Interviewer: The target is an NFACT RNA-binding domain-containing protein from a viral metagenome.

Target sequence: MITKNIFVPAVSREIEFYIGENAQDNFDMIDMCKPIDIWFHLHNTSSCHVIANMPGDQNYNRRQISKIIIQGAQCCKEHSKLRSSKDVEIIYTRLTNITKTHVIGQVNARESKIMTI

Starting minibinder: NDADDDLSPEARAQIIATGERFLAYMEQNAVAYALARGGEPLPEEVGSPAEIATRVRQNIRQIRRAVEIHPGVFDDATKAKYAEAIERARRLLQ

Predicted complex (target, then binder):
């Protein structure tokens, strides 16, 4: 499991991102993160999971949240097999919408959104 | 708070297993740090002493977060076990 701290200017602080290195990491990250944290994955292809640690005691506006989401999507792409590709689709949602499956490292994601980067 | 009371037995068991894995990773990395600092040849993928120490600190944070997020899943004996193991690992980093 990789931890990255990335300064997000719109939020004026470092935001912490967790990056799974294997299927077990992808499950373990869920158990140490909050329901409001944001989960990222490549759309319709295997990849690492990324989770943005959203500060739980502060409210962020839509623009601030959008800048964190862009950074998490870039993290997910950069650690993937598609890192050098154009127009990579990244699926993302809140952890409250994630359920573990019987297959280690695989999840069901409800109410997910797609960003192309 | 009582979100932990809504967890299934299977979900509780998975969260406990996650805490135990983080503990095992921390202990393995702390031993690797002590060996690397003592001049033992380790596999190249293990990394430098500074990189290993960073992983130990990350494992400590992972254990603490699992307990913080799921305070009702981990009993007092388990929390005490984790605190003692964290202190041993921190001493090895000094």
């Amino acid at each position: 499991m990789i931890t990255k701290n990335i300064f997000v200017p719109a939020v004026s602080r470092e935001i912490e991102f967790y990056i799974g290195e294997n299927a077990q990491d992808n499950f373990d990250m869920i158990d140490m993160c909050k329901p409001i944290d944001i989960w990222f994955h490549l759309h319709n292809t295997s990849s690492c999971h990324v989770i943005a640690n959203m500060p739980g005691d502060q409210n962020y506006n839509r623009r601030q949240i959008s800048k964190i989401i862009i950074q998490g999507a870039q993290c997910c792409k950069e650690h993937s097999k598609l890192r050098s590709s154009k127009d990579v689709e990244i699926i993302y949602t809140r952890l409250t919408n994630i359920t573990k499956t019987h297959v280690i490292g695989q999840v069901n994601a409800r109410e997910s959104k797609i960003m192309t980067i | 708070n009582d979100a932990d009371d809504d967890l299934s037995p299977e979900a509780r068991a998975q969260i406990i297993a996650t805490g135990e894995r983080f503990l095992a990773y921390m202990e393995q990395n702390a031993v690797a740090y002590a060996l690397a600092r003592g001049g033992e040849p380790l596999p190249e993928e293990v990394g430098s002493p500074a990189e290993i120490a960073t992983r130990v600190r990350q494992n400590i944070r992972q254990i603490r977060r699992a307990v913080e997020i799921h305070p009702g899943v981990f009993d007092d004996a388990t929390k005490a076990k984790y605190a003692e193991a964290i202190e041993r690992a921190r001493r090895l980093l000094q």

Designer: All structures and binding outcomes here are computed predictions rather than measurements.

Interviewer: The first design has arginine in place of His70, a binder loop residue that hydrogen-bonds to the backbone of target Asp31. Does it help, hurt or neither?

Designer: It hurts predicted binding, and no reliable pose emerges. Histidine's compact ring may suit this backbone contact better, so it stays.

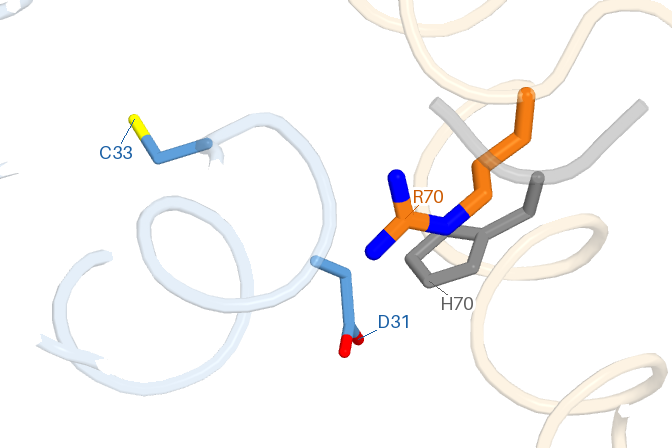
Arginine (new, orange) in place of binder His70 (old, gray), with target Asp31 and Cys33 (blue). In every panel, a dashed line is a polar contact in that particular model; the discussion ignores those that don't recur across predictions.

Interviewer: Thr18, on the binder's second helix, packs against and hydrogen-bonds to target Asp28 and Asp31. What would arginine there do to engagement?

Designer: Probably weaken it greatly; the model cannot place the binder confidently. Despite the attractive charge, arginine is likely too long for a spot that a small hydroxyl-bearing residue fits closely.

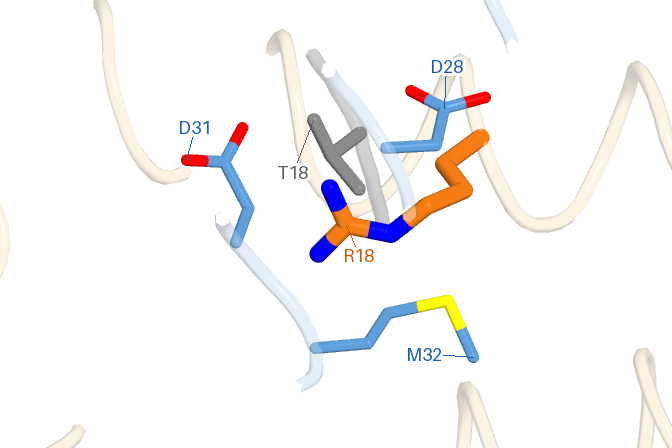
Arginine in place of binder Thr18, with target Asp28, Asp31 and Met32.

Interviewer: On that helix, Phe22 rests against target Met1, Asp28 and Met32. Is tyrosine in its place favourable?

Designer: No, it is predicted to be highly unfavourable, leaving the pose uncertain. The added hydroxyl may be crowded or poorly solvated beside the methionines.

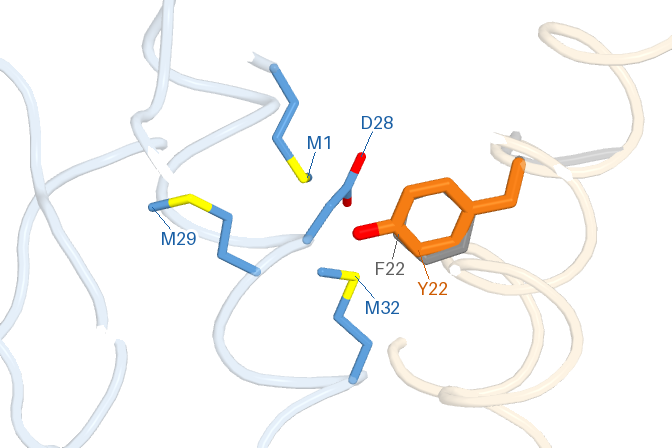
Tyrosine in place of binder Phe22, overlaid on the earlier pose, with target Met1, Asp28 and Met32.

Interviewer: Ala66, on the binder's third helix, only grazes target Asp31 and Met32. Is asparagine there neutral?

Designer: No, it's predicted to be detrimental, with no dependable pose. A polar amide probably makes a poor neighbour for the methionine.

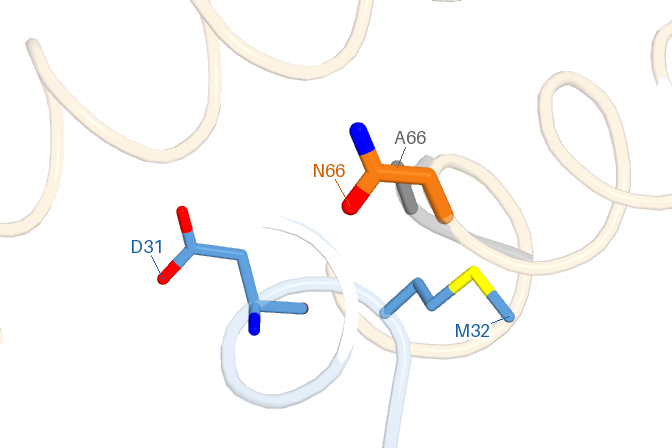
Asparagine in place of binder Ala66, with target Asp31 and Met32.

Interviewer: Also on the third helix, Gln62 lies against target Met1 and Met32. Does histidine there tighten or loosen binding?

Designer: It tightens it greatly, by the look of the prediction, making this the best design so far. His62 keeps that packing and adds a hydrogen bond to target Thr3, while binder Gln58, Arg61 and Arg65 gain packing on target Thr3, Glu16 and Tyr18, respectively. A ring with polar nitrogens seems suited to this partly greasy, partly polar patch.

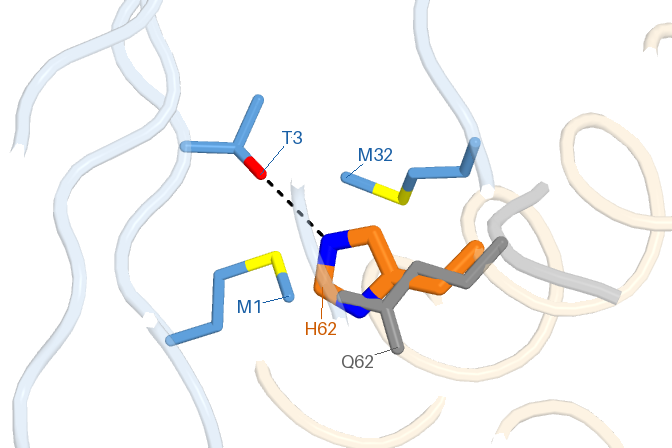
Histidine in place of binder Gln62, with target Met1, Thr3 and Met32.

Interviewer: Keeping His62, sum up leucine in place of Arg21, a second-helix residue that touches target Gln24 and forms a salt bridge with target Asp28.

Designer: Greatly reduced predicted binding, without a trustworthy pose. Leucine cannot pair with the aspartate, which likely explains the loss.

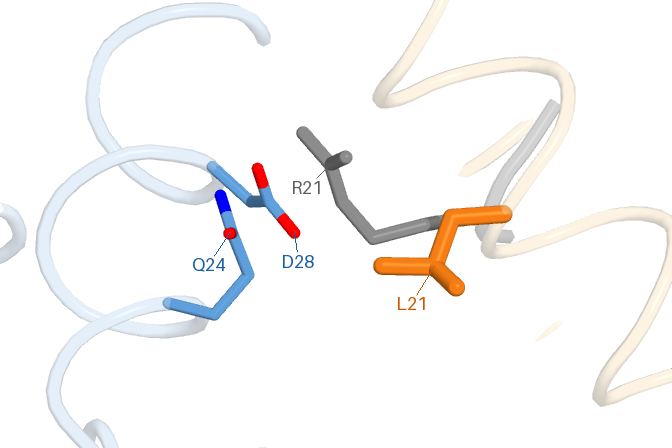
Leucine in place of binder Arg21, overlaid on the earlier pose, with target Gln24 and Asp28.

Interviewer: Ile69, on the third helix, sits against target Met32, Cys33 and Lys34. How do you rate asparagine there?

Designer: It helps in the prediction, and joins His62 in the best design so far. Asn69 still touches target Cys33 and Lys34, and hydrogen-bonds to the backbone of target Met32, a bond binder Arg65 gives up as it gains a salt bridge with target Glu16. A short amide seems to suit this exposed backbone.

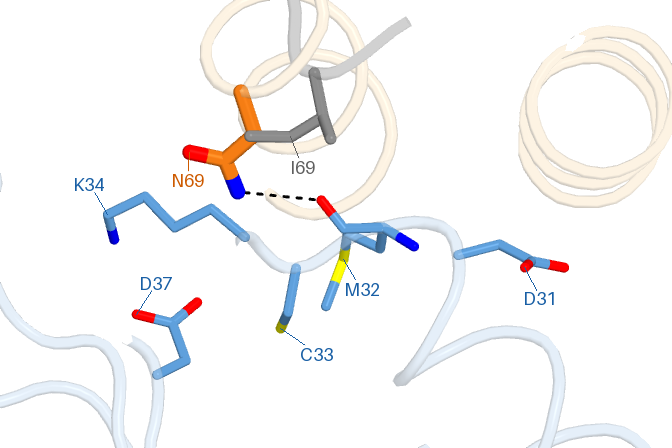
Asparagine in place of binder Ile69, with target Met32, Cys33 and Lys34.

Interviewer: Binder His70 now hydrogen-bonds to the backbone of target Asp31 and Cys33. What do you predict for arginine in this setting?

Designer: Probably weaker engagement, so histidine remains. Arginine makes the same bonds, so the contacts don't explain the decline.

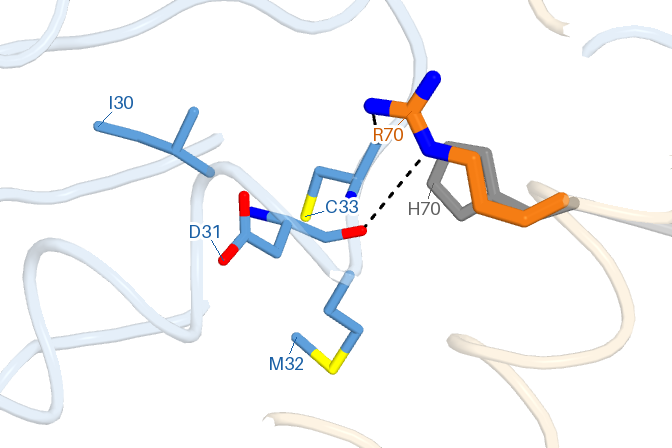
Arginine in place of binder His70, with target Asp31, Met32 and Cys33.

Interviewer: Would leucine be favourable in place of binder Phe22, which packs against target Met1, Asp28 and Met32?

Designer: It is predicted to be about neutral, and Phe22 stays. Leucine only brushes the two methionines. Given the tyrosine result, staying nonpolar may matter more here than being aromatic.

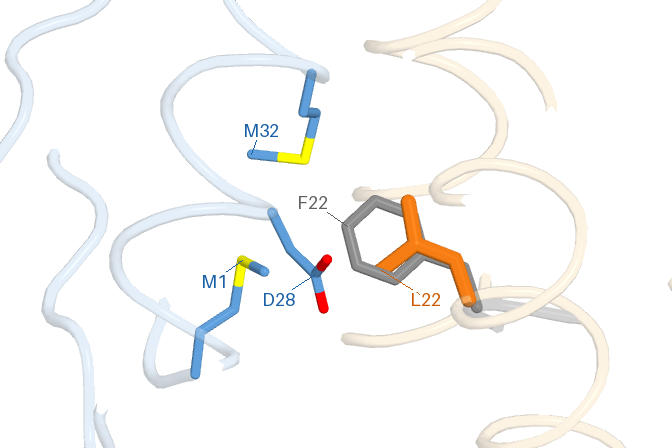
Leucine in place of binder Phe22, with target Met1, Asp28 and Met32.

Interviewer: Next come glutamate in place of Gln14 and tryptophan in place of Tyr25, on the second helix, with methionine in place of Arg65. Gln14 hydrogen-bonds to target Lys100, Tyr25 skims target Gln24 and Asp28, and Arg65 contacts target Glu16, Tyr18 and Met32. Is the combination neutral?

Designer: No, it's predicted to be very detrimental, and the pose shifts. Glu14 pairs with target Lys100 but sits near the like-charged target Asp31. Trp25 makes no lasting contact, and Met65 retains only target Met32. Repulsion or lost polar bonds could contribute, but no edit is isolated.

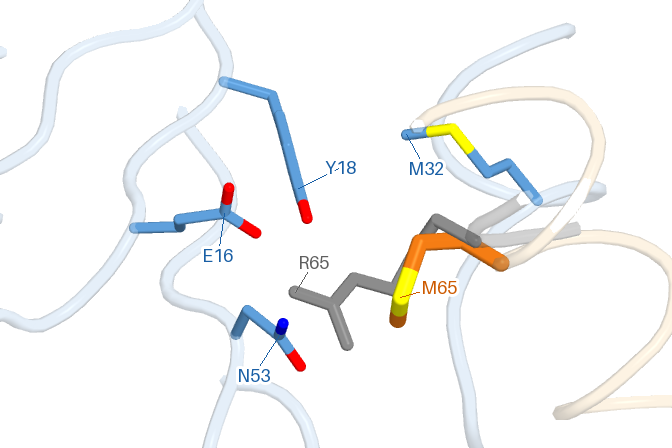
Methionine in place of binder Arg65, with target Glu16, Tyr18 and Met32.

Interviewer: Take arginine in place of Gln14, leucine in place of Ile15 and serine in place of Asn69. The originals contact target Lys100, Asp31 and the Met32 to Lys34 stretch, respectively. Tighter or looser?

Designer: Much looser in the prediction, with no convincing pose. Arginine may repel the lysine, or serine may fall short of the backbone; the effects cannot be separated.

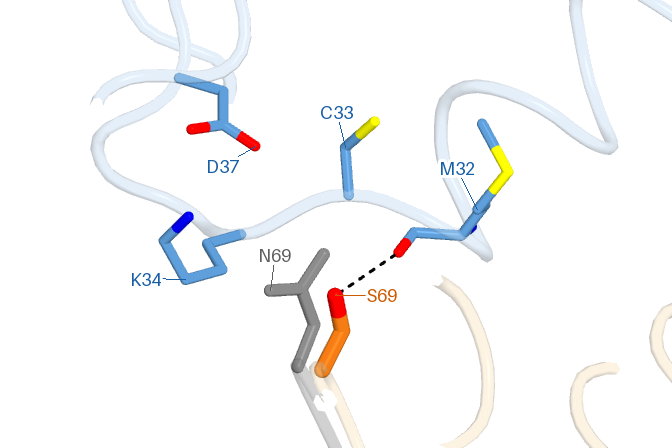
Serine in place of binder Asn69, with target Met32, Cys33 and Lys34.

Interviewer: Summarise arginine in place of Gln14, glutamine in place of Asn59 and tryptophan in place of His62. Gln14 bonds to target Lys100, third-helix Asn59 has no stable contact, and His62 touches target Met1, Thr3, Tyr18 and Met32.

Designer: Reduced predicted binding. Arg14 puts positive charge near target Lys100, and Gln59 remains uninvolved. Trp62 keeps histidine's contacts except target Tyr18, and binder Thr18 loses its hydrogen bond to target Asp31. Charge or bulk could be responsible.

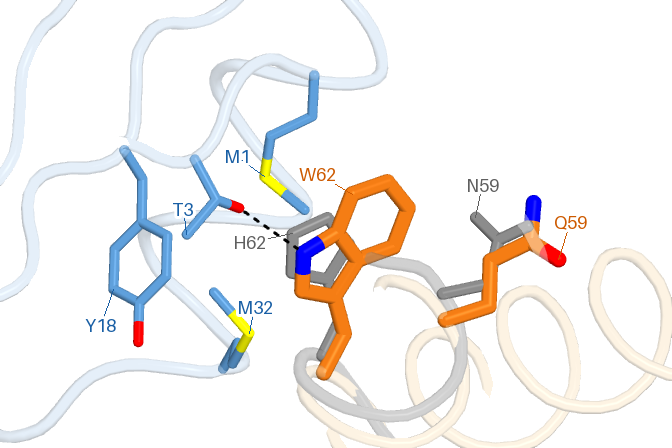
Tryptophan in place of binder His62 and glutamine in place of binder Asn59, with target Met1, Thr3, Tyr18 and Met32.

Interviewer: Binder Asn69 bonds to the backbone of target Met32 and touches target Cys33 and Lys34. Does glutamine there help or hurt?

Designer: It hurts predicted binding badly. Gln69 bonds to the backbone of target Cys33 instead, and binder His70 loses its own bond there. Binder Ala66 also loses its packing on target Met32. The extra methylene seems to put the amide out of register.

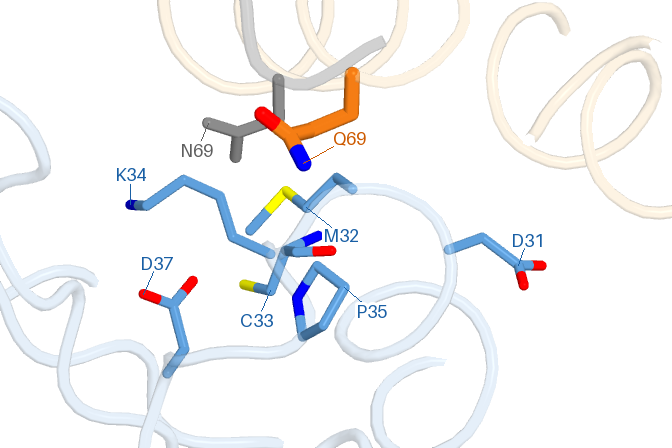
Glutamine in place of binder Asn69, with target Met32, Cys33 and Lys34.

Interviewer: Predict glutamate in place of Gln14, tryptophan in place of Gln58 and phenylalanine in place of His70. Gln14 bonds to target Lys100, Gln58 grazes target Met1, Ile2 and Thr3, and His70 bonds to the backbone of target Asp31 and Cys33.

Designer: Probably far weaker engagement, and the pose is unresolved. Phenylalanine's ring cannot make those backbone bonds, though either other edit could also be responsible.

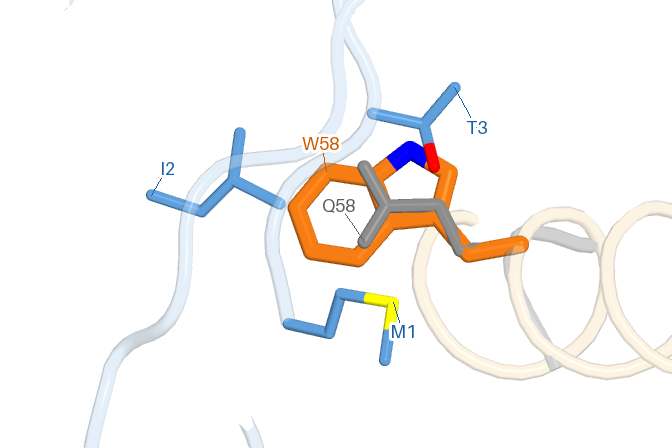
Tryptophan in place of binder Gln58, overlaid on the earlier pose, with target Met1, Ile2 and Thr3.

Interviewer: Consider valine in place of Arg65, leucine in place of Ala66 and arginine in place of His70. Arg65 has polar bonds to target Glu16 and Tyr18, both it and Ala66 touch target Met32, and His70 has those backbone bonds. Is this favourable?

Designer: Yes, it's predicted to be favourable, and all three edits enter the best design so far. Val65 and Leu66 pack on target Met32, while Arg70 bonds only to the backbone of target Asp31. Nonpolar cover for the methionine may outweigh the lost polar bonds. No edit can claim the credit, and Arg70 alone was unfavourable in earlier designs.

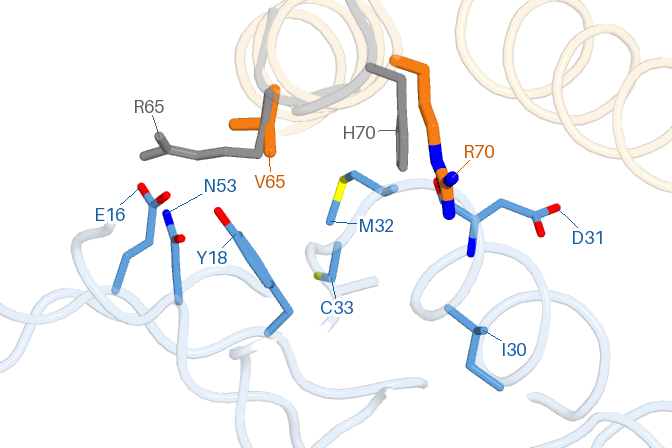
Valine in place of binder Arg65 and arginine in place of binder His70, with target Glu16, Tyr18, Asp31 and Met32.

Interviewer: Binder Leu66 now rests on target Met32. Is aspartate there neutral?

Designer: No, it's predicted to be severely detrimental, with no credible pose. As asparagine also suggested, this spot seems to want a nonpolar residue, and target Asp31 may repel the new charge.

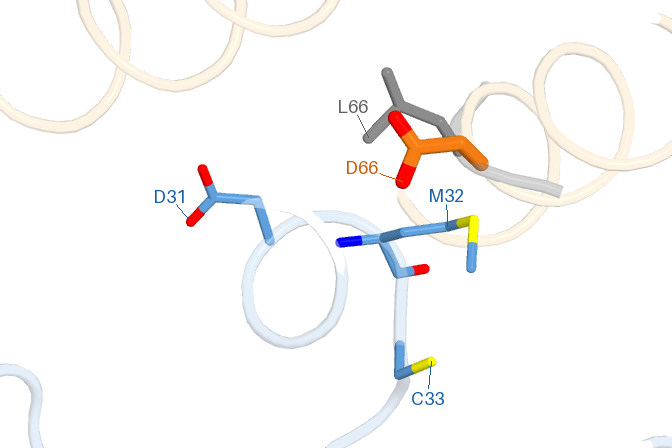
Aspartate in place of binder Leu66, overlaid on the earlier pose, with target Asp31 and Met32.

Interviewer: Now take alanine in place of Gln14, tyrosine in place of Ile15 and asparagine in place of Arg21. The originals contact target Lys100, Asp31, and Gln24 with Asp28, respectively. Is binding tightened or loosened?

Designer: Greatly loosened, going by the prediction, and the binder's placement is uncertain. Losing the Arg21 salt bridge would fit the earlier leucine result, but the other edits may contribute.

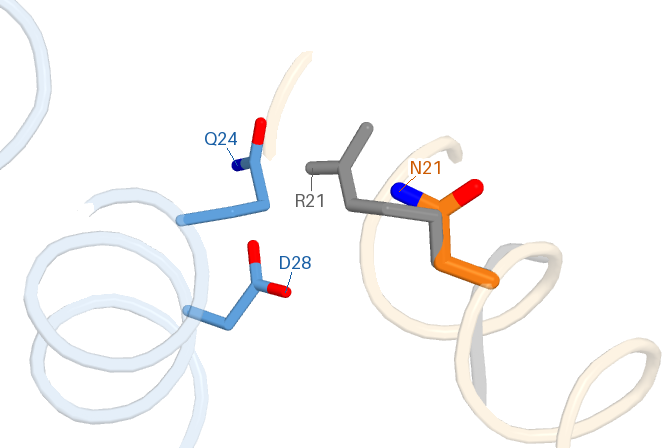
Asparagine in place of binder Arg21, overlaid on the earlier pose, with target Gln24 and Asp28.

Interviewer: Which design comes out best overall?

Designer: The one carrying His62, Val65, Leu66, Asn69 and Arg70. It has a confidently modelled interface and is predicted to bind far better than the start.

Its sequence: NDADDDLSPEARAQIIATGERFLAYMEQNAVAYALARGGEPLPEEVGSPAEIATRVRQNIRHIRVLVENRPGVFDDATKAKYAEAIERARRLLQ

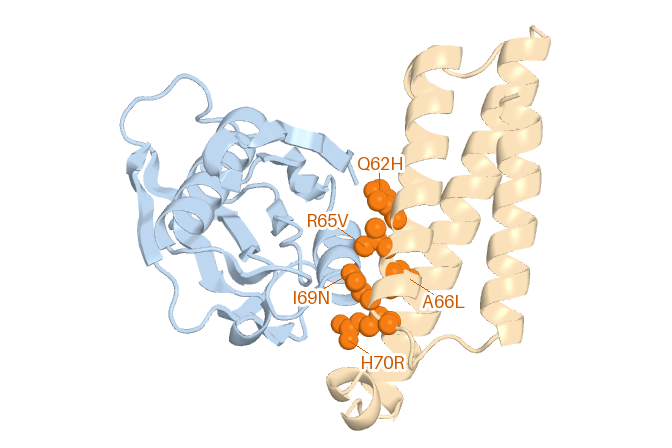
The final complex, with the target pale blue, the binder pale orange and side chains differing from the start as orange spheres.

Interviewer: What does this target want from a binder?

Designer: The predictions favour nonpolar packing around target Met32, supplied by binder Phe22, Val65 and Leu66, with leucine tolerated at 22. Beside it, they favour well-fitted polar groups: binder His62 reaching target Thr3, and Asn69 meeting the target backbone. Binder Thr18 and Arg21 serve target Asp28, with Thr18 also bonding to target Asp31. Binder Gln14, Arg61 and Arg70 add polar contacts to target Lys100, Glu16 and Asp31, respectively, though their individual benefit is unestablished.

The predictions disfavour arginine at binder position 18, losing the positive charge at 21, tyrosine at 22, polar or acidic residues at 66, and a longer amide at 69.